Redesigning a minibinder for a Desulfovibrio acyltransferase

The target is an acyltransferase from Desulfovibrio, possibly a single domain of it: MGFIRWPVCDIPIGAGVSIISSWRRATAATLAAPTRLRTFGPGARIHIGEGAQLSGTSVTARSQTIHIGRQALLGPNCIIVDADFHAPWPPEARATEPGLERDAPVFIGDYAWLGLNCIVLKGVRIGEGALVGAGSVVSRDVPPYCLAAGAPARVLRRLGPEDAAARDAAARS

The starting minibinder has 83 residues: MEELKKNLQKMFSKVKTDVLVFVSQYENELYITDDVDQARELYKEIKDDPDMLLAFFNGKKIKKLYSFKNFDFDKATKKVLGR

A model of the two together, with the target as the first chain:
């Protein structure tokens, strides 16, 4: 093993993080795959804040930071990427041009709640306490304490105290 | 192998559940599960890949780090996790 280089993984994981891979513990869906965390090289970072919950989550950081905040709840099978991995133009260059200059960091704020099967694309900031509806493709920022949903996701409304009963039930799970 | 084990221990020092971690030697890639059945299915897919290793993490310490040469997934899992 002296000649095999082990790259340093820059994936700090906070205390009390829950990684759920069992279908019996996933409340809303079977899990398609185990949680996967991948960095491609120097400068890529995945940060998972204290108390965050991941359920069969795919996180891929090519060159930027993907931040998952404290107590964030990621529903089953969410996918988070910081890159397109291929240049979109011209079509004949797609297989050979990685488009690294277009990579952009992802930030998922403290207490954010992503529904099952969400995709979060490069450069997105999801604010503290935001709620993203199941099956959404998030390509734009979501403000703090707002509900967004759809593919592509759109902000639908602000969250407030009148929503408390649903959040109280979720917090006890 | 000892250096990888130390790096994994640092990474998971604050995770408090038993987990199985498949780790690639070359790509900074980890698959993490607390589900032995899910791990068995993943092992079946990757058992012939010489670059993959399996670590058992017992809430605070990595118990063992295995390559897949002459490796019996079910025997090792039963020995380390009692399952």
């Amino acid at each position: 093993m002296g000649f095999i280089r082990w790259p340093v993984c820059d994936i700090p994981i906070g205390a009390g993080v829950s990684i759920i891979s069992s279908w019996r513990r996933a409340t809303a869906a079977t899990l398609a795959a185990p949680t996967r965390l991948r960095t491609f090289g120097p400068g890529a970072r995945i940060h998972i804040g204290e108390g965050a919950q991941l359920s069969g989550t795919s996180v891929t950081a090519r060159s930027q930071t993907i931040h998952i905040g404290r107590q964030a709840l990621l529903g089953p099978n969410c996918i988070i990427v910081d890159a397109d991995f291929h240049a979109p133009w011209p079509p004949e260059a797609r297989a050979t041009e990685p488009g690294l200059e277009r990579d952009a960091p992802v930030f998922i704020g403290d207490y954010a709640w992503l529904g099952l099967n969400c995709i979060v694309l490069k450069g997105v900031r999801i604010g503290e306490g935001a709620l993203v509806g199941a099956g959404s493709v998030v390509s734009r920022d979501v403000p703090p304490y707002c509900l967004a949903a759809g593919a592509p996701a759109r902000v639908l409304r602000r969250l407030g105290p009148e929503d408390a009963a649903a959040r109280d039930a979720a917090a006890r799970s | 192998m000892e250096e990888l084990k130390k790096n994994l221990q640092k990474m998971f020092s604050k995770v408090k559940t038993d987990v199985l971690v498949f780790v690639s030697q070359y790509e900074n890639e980890l698959y993490i599960t607390d589900d032995v059945d899910q791990a068995r299915e993943l092992y079946k897919e990757i058992k012939d890949d010489p670059d993959m290793l399996l670590a058992f993490f017992n809430g605070k310490k990595i118990k063992k780090l295995y390559s897949f040469k002459n490796f019996d997934f079910d025997k090792a899992t039963k020995k380390v996790l009692g399952r």

All structures and substitution effects here come from computational prediction, not measurement.

The first round makes Y31S in the binder's second strand. Is predicted binding stronger or weaker? Neither; it is about equal, so the starting design remains the template, the best design so far. Tyr31 lies against target Pro34 and Arg36, while the much smaller serine only grazes them and Thr35. The ring's contacts seem to add little here.

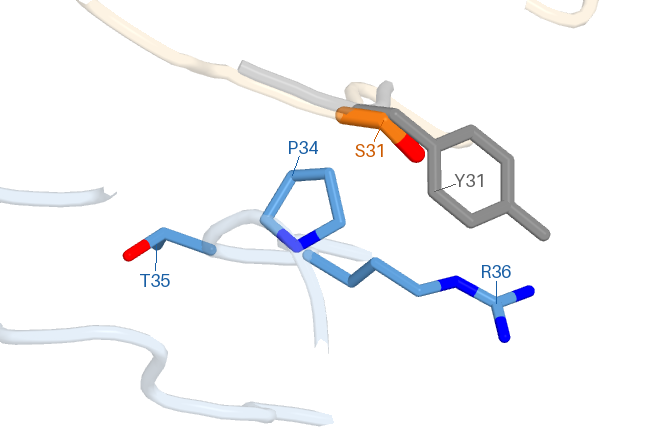
Y31S beside target Pro34, Thr35 and Arg36, with the old side chain gray, the new one orange and target residues blue. Each close-up shows one of several predicted models, with close polar atoms joined by dashes; the discussion ignores those that don't recur across predictions.

Does Y26W disrupt the modelled association with the target? No, association is essentially unaffected, and the template stays. In a binder loop, Tyr26 skims target Ile4 and Pro7, and tryptophan merely skims Trp6 instead. The larger ring finds no snug place to settle.

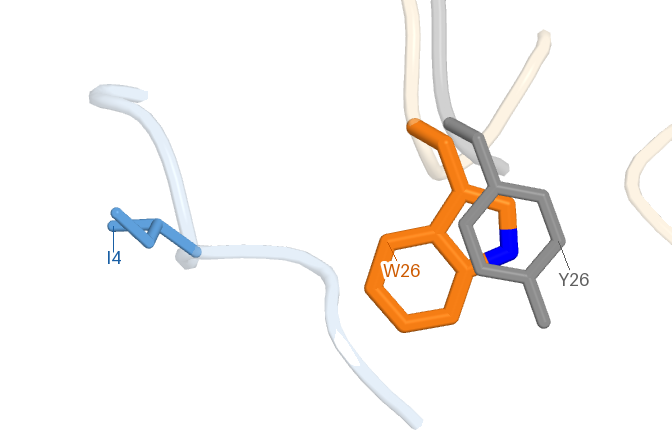
Y26W with target Ile4.

True or false: the I62L variant is predicted to bind less tightly than the template. False; it is predicted to bind more tightly and becomes the template. Neither side chain at this fourth-strand position keeps contact with the target. Elsewhere, binder Lys16 gains packing against target Gly16 and a backbone hydrogen bond with Val17, while binder Thr17 meets target Ser18. The benefit is presumably indirect.

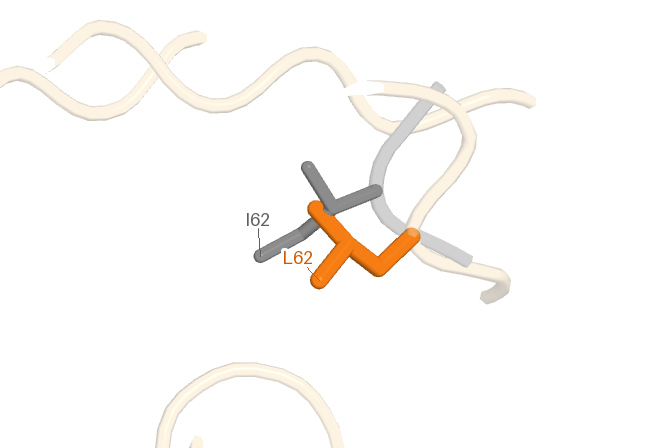
I62L, with no target residue near enough to draw.

How is the N28I variant expected to bind compared with the template? More weakly, so it is dropped. The binder's loop residue Asn28 hydrogen-bonds to target Thr39 and the backbone of Pro7 and Cys9. Isoleucine rests against target Val8 and Thr39 and keeps the backbone pairing with Thr39, but its hydrocarbon side chain cannot replace the amide's bonds. That may explain the decline, along with lost backbone bonds to target Gly16 and Val17.

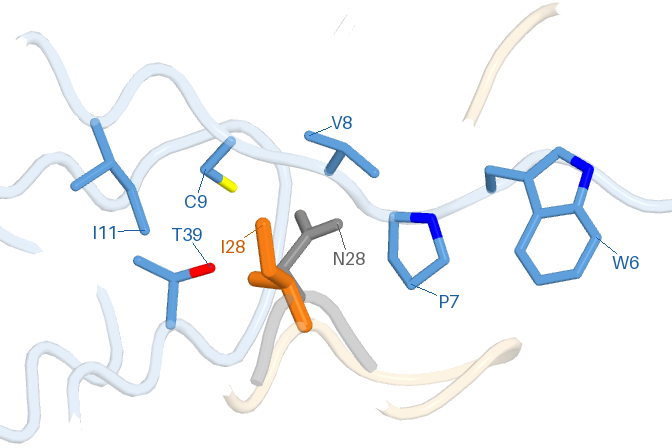
N28I among target Trp6, Pro7, Val8, Cys9, Ile11 and Thr39.

Which word fits predicted binding after Y31R, stronger or weaker? Stronger, and Arg31 joins the template. The local contacts do not explain this: packing against target Pro34 and Arg36 gives way to a positive charge near the positive Arg36. Neighbors may compensate, since binder Glu27 gains contacts with target Arg38, and binder Glu29 leans on target Arg36, though it loses a salt bridge to Arg38.

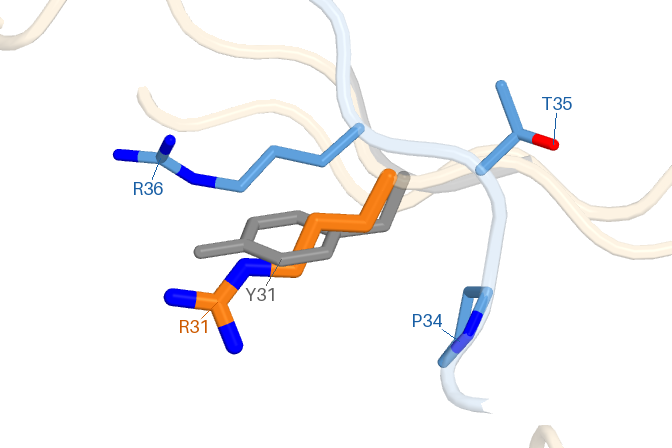
Y31R beside target Pro34, Thr35 and Arg36.

Does L42F, in the binder's second helix, disrupt association? Yes, the prediction is weaker binding, and the template keeps leucine. Leu42 hardly reaches target Pro34, whereas phenylalanine sits against it, and binder Arg31 gains packing with target Arg36. Aromatic rings often suit proline, so these contacts leave the decline unexplained.

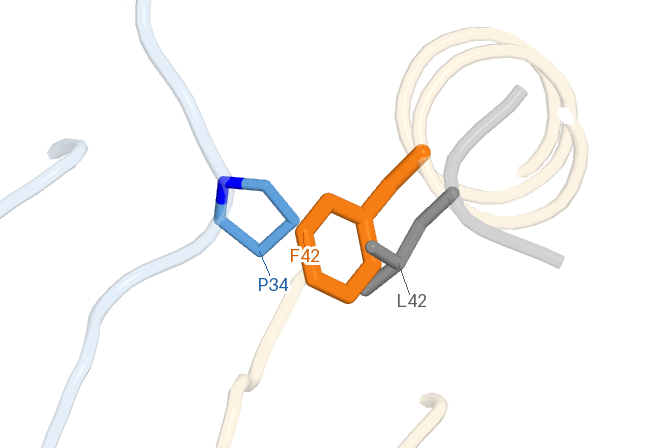
L42F with target Pro34.

True or false: Q25P loosens the binder's computed hold. False; binding is roughly equal, and the template is unchanged. Binder Gln25 brushes target Arg5 and Trp6, and proline makes fuller contact with Trp6. Proline also restricts a loop's backbone, but no net benefit appears.

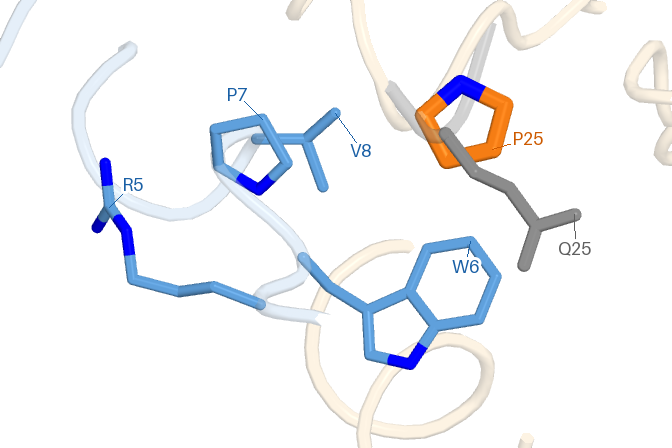
Q25P near target Arg5, Trp6, Pro7 and Val8.

How does Q25P/E27A compare with the template? It is predicted to bind more tightly, and both substitutions are carried forward. Pro25 only grazes target Arg5 and Pro7. Ala27 keeps a backbone hydrogen bond to target Arg38 but gives up the glutamate's packing and salt bridge there. Since Q25P alone changes little, E27A appears to make the difference, at least alongside proline. Exposed salt bridges can be worth little because water competes for both charges, though that alone does not explain a gain.

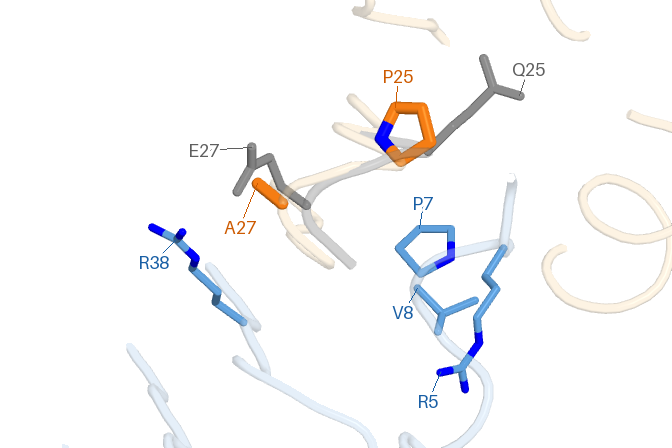
Q25P/E27A with target Arg5, Pro7, Val8 and Arg38.

Is modelled binding stronger or weaker with R31Y/T33S/L42F? Stronger, and all three enter the template. Tyr31 lies against target Arg36 as the arginine does, Ser33 keeps the threonine's light touch on target Ser21, and Phe42 closes onto target Pro34. Binder Ile32 gains packing with target Thr35, and binder Asp34 a hydrogen bond to target Ser21. No single substitution can be credited. Earlier rounds favor Arg31 and Leu42, which suggests that a residue's value depends on its neighbors.

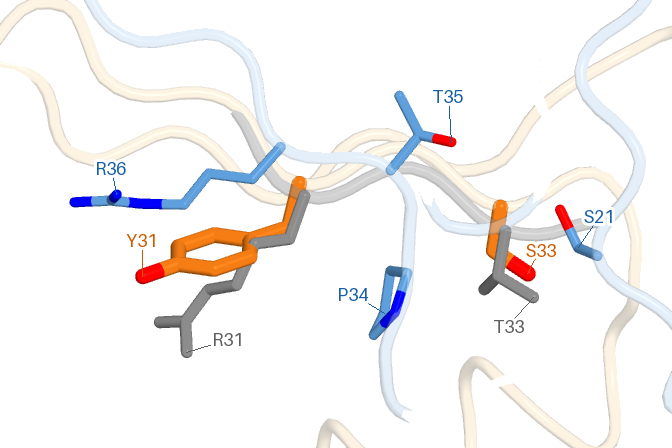
R31Y and T33S with target Ser21, Pro34, Thr35 and Arg36.

Does K16R disrupt the predicted association? No, it is about the same, and Lys16 stays. Both residues pair their backbone with target Val17 and rest against Ser18, although binder Leu30 loses contact with target Cys9. A loop held through its backbone can plausibly accept either long, positive side chain.

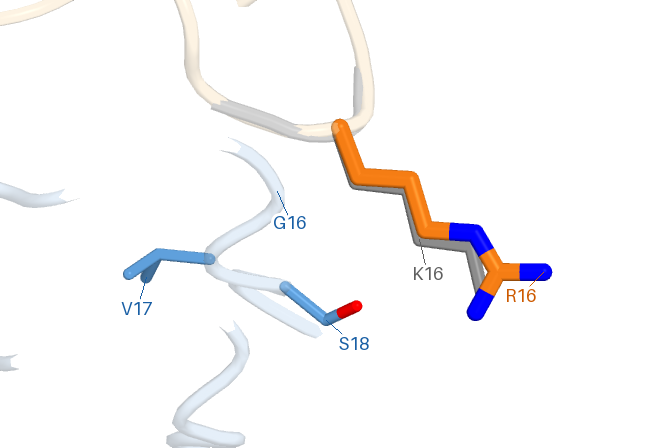
K16R beside target Gly16, Val17 and Ser18.

True or false: the D35E variant is expected to bind less tightly. True, and it is set aside. The binder's loop residue Asp35 fits against target Ser21 and Ser22, whereas glutamate makes only glancing contact. Some packing with target Val17, Ser18 and Thr35 also disappears, despite new contacts elsewhere. The charge is unchanged, so the extra length probably suits this site poorly.

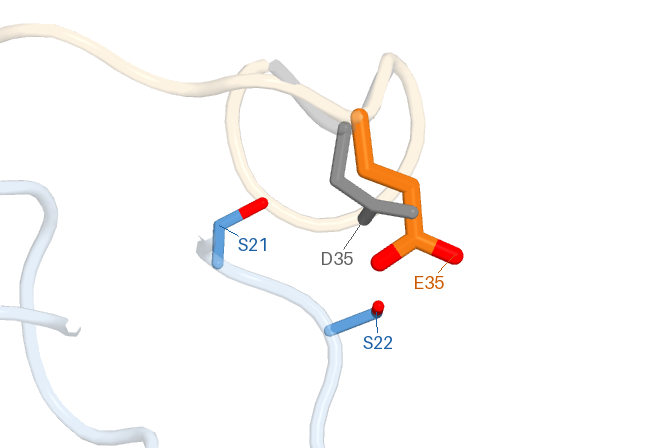
D35E with target Ser21 and Ser22.

How does the D34N variant bind relative to the template? Far more weakly in the prediction, so Asp34 is retained. Asparagine still hydrogen-bonds to target Ser21, but trades a bond to that residue's backbone for one to Ile19 and, being neutral, loses the salt bridge with target Arg25. Binder residues 14 to 16 also lose contacts with target Gly16 and Val17. The carboxylate may help position the binder well beyond its own loop.

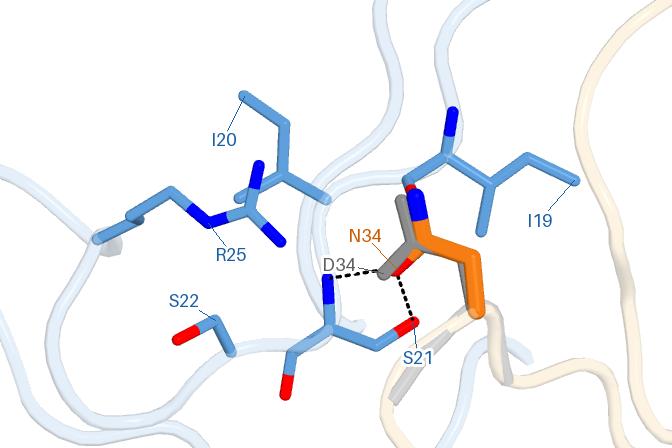
D34N among target Ile19, Ile20, Ser21, Ser22 and Arg25.

Stronger or weaker: what is predicted for E3Q/V15Q/S33I? Far weaker binding, and none is kept. Gln3 loses a faint contact with target Pro7, and Ile33 presses on target Ser21 and Pro34 where serine only skims Ser21. Gln15 exchanges the valine's hydrophobic contact with target Val17 for a hydrogen bond to the backbone of Gly14. Backbone pairing with target Gly16 and Val17 vanishes too, making V15Q a suspect, though its effect is not isolated.

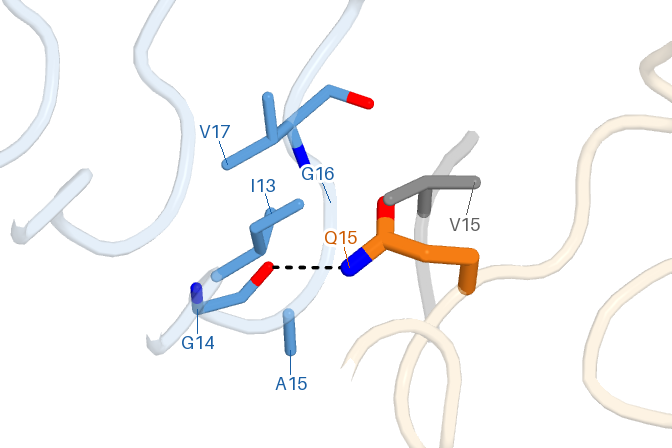
V15Q alongside target Ile13, Gly14, Ala15, Gly16 and Val17.

Does V23A, in the binder's first strand, disrupt association? No, it is predicted to promote it, and Ala23 joins the template. Val23 just reaches target Cys9, while alanine has no lasting target contact. Binder Met11 and Leu30 also leave Cys9, but binder Glu3 and Asn7 now meet target Val8, and Asn7 hydrogen-bonds to the Cys9 backbone. Removing bulk may let this target loop settle against the first helix.

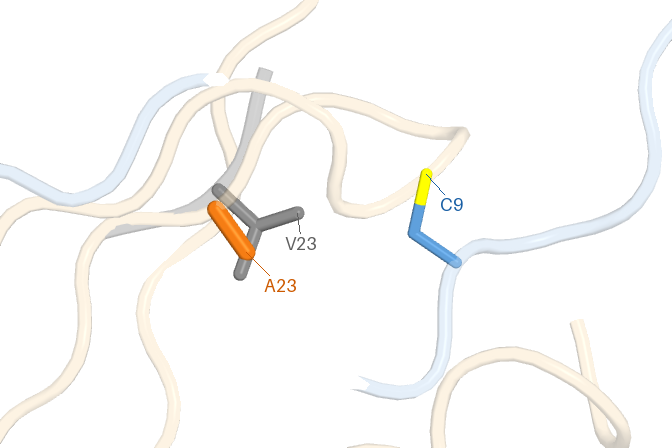
V23A with target Cys9.

True or false: E2I/Y31D/D34L lowers predicted affinity. True, by a large margin, and the template stands. In the template, Glu2 has no regular target contact, Tyr31 lies against target Arg36, and Asp34 hydrogen-bonds with target Ser21. The variant's placement is too uncertain for its contacts to be read. Leucine cannot form the aspartate's side-chain bonds, and harm there would fit the D34N result, but the other substitutions may contribute.

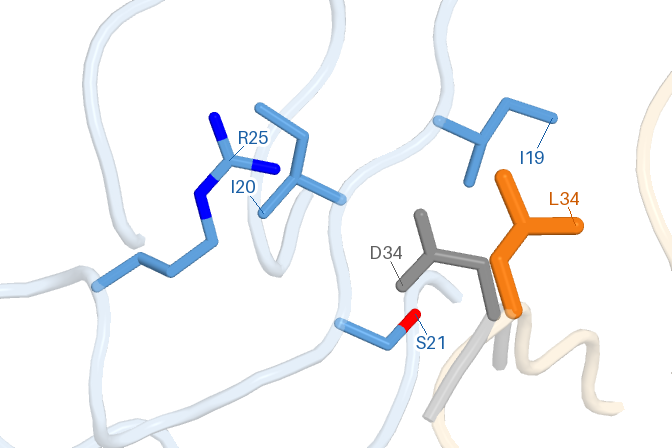
D34L with target Ile19, Ile20, Ser21 and Arg25.

How does F12W/V15W/A27M fare against the template? Its computed binding is much weaker, and it is discarded. Trp12 keeps target Ile13 and adds Cys9 and Ile11, Trp15 spreads from target Val17 to Ile13 and Ile19, and Met27 meets target Cys9 as alanine does. However, binder Glu3 loses its packing with target Val8, and binder Asn7 its bonds to the Val8 and Cys9 backbone. The combined bulk may displace that loop.

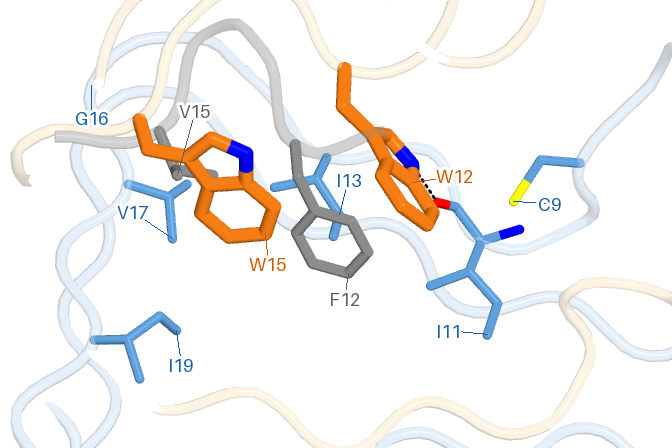
F12W and V15W with target Cys9, Ile11, Ile13, Gly16, Val17 and Ile19.

Is predicted binding stronger or weaker after L4F/M11K/I32W? Much weaker, so the template is unchanged. Position 4 moves from target Val8 to Trp6, and position 11 leaves target Asp10 and Ile11 for Cys9 and Ile13. Trp32 keeps target Ile19 and the backbone bond with Thr35, and reaches Ile13, but loses the isoleucine's packing with Thr35 and Leu37. Binder Asn7 again loses its hydrogen bonds. Poorer hydrophobic fit is plausible, but cannot be traced to one substitution.

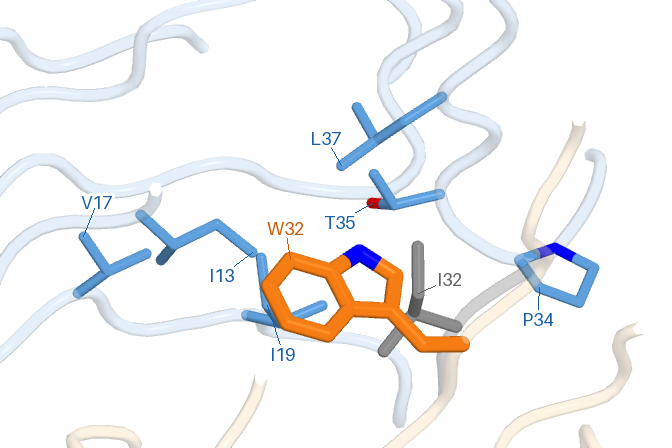
I32W among target Ile13, Val17, Ile19, Pro34, Thr35 and Leu37.

Does N28Y/Y31V disrupt the modelled association? Yes, severely, and neither is adopted. Tyr28 keeps the backbone pairing with target Thr39 and spreads over Pro7, Cys9 and Thr39 through Pro42. Val31 retains target Arg36 and adds Pro34. Yet the binder shifts position, its Asn7 losing bonds to target Val8 and Cys9 and its Lys10 losing packing with target Asp10. Given N28I and the earlier tolerance at position 31, replacing Asn28 is the likelier cause, though unproven.

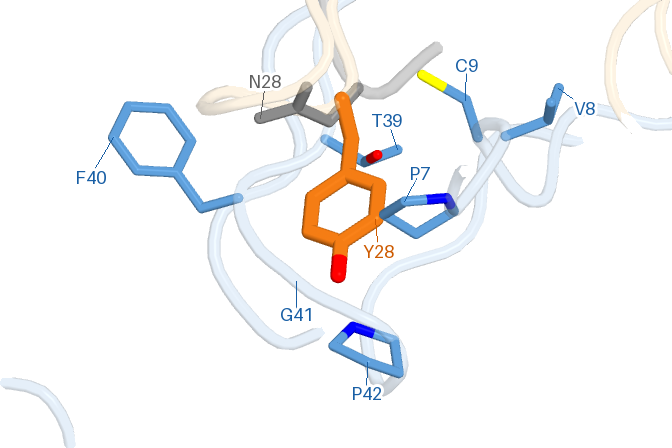
N28Y with target Pro7, Val8, Cys9 and Thr39 through Pro42.

The best design overall carries V23A/Q25P/E27A/T33S/L42F/I62L and is predicted to bind far better than the start: MEELKKNLQKMFSKVKTDVLVFASPYANELYISDDVDQAREFYKEIKDDPDMLLAFFNGKKLKKLYSFKNFDFDKATKKVLGR

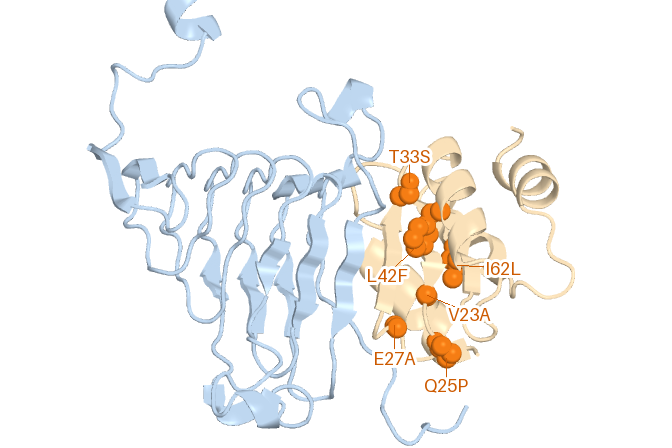
The final complex, with the target pale blue, the binder pale orange and side chains that differ from the start as orange spheres.

The predictions favor a binder that pairs its backbone with two stretches of this target. Binder Asn28, Leu30 and Ile32 bond to target Thr39, Leu37 and Thr35, while binder Lys14 and Lys16 bond to target Gly16 and Val17. Hydrophobic side chains accompany these bonds: Phe12 on target Ile13, Val15 on target Val17, and Ile32 against target Ile19 and Leu37. Combinations that put tryptophan at these positions, or glutamine at 15, fare much worse.

The predictions also favor short polar side chains on the binder, namely asparagine at 28 and aspartates at 34 and 35 beside target Ser21 and Ser22, where even conservative changes cost predicted affinity. Alanine suits position 23, and position 27 alongside Pro25. Positions 16, 26 and 31 allow some variety, Leu62 seems to help indirectly, and Phe42 appears in an improved design only with other changes. Avoid adding bulk simply to make more contacts, especially where it pulls the binder's first helix and its Asn7 away from target Val8 and Cys9.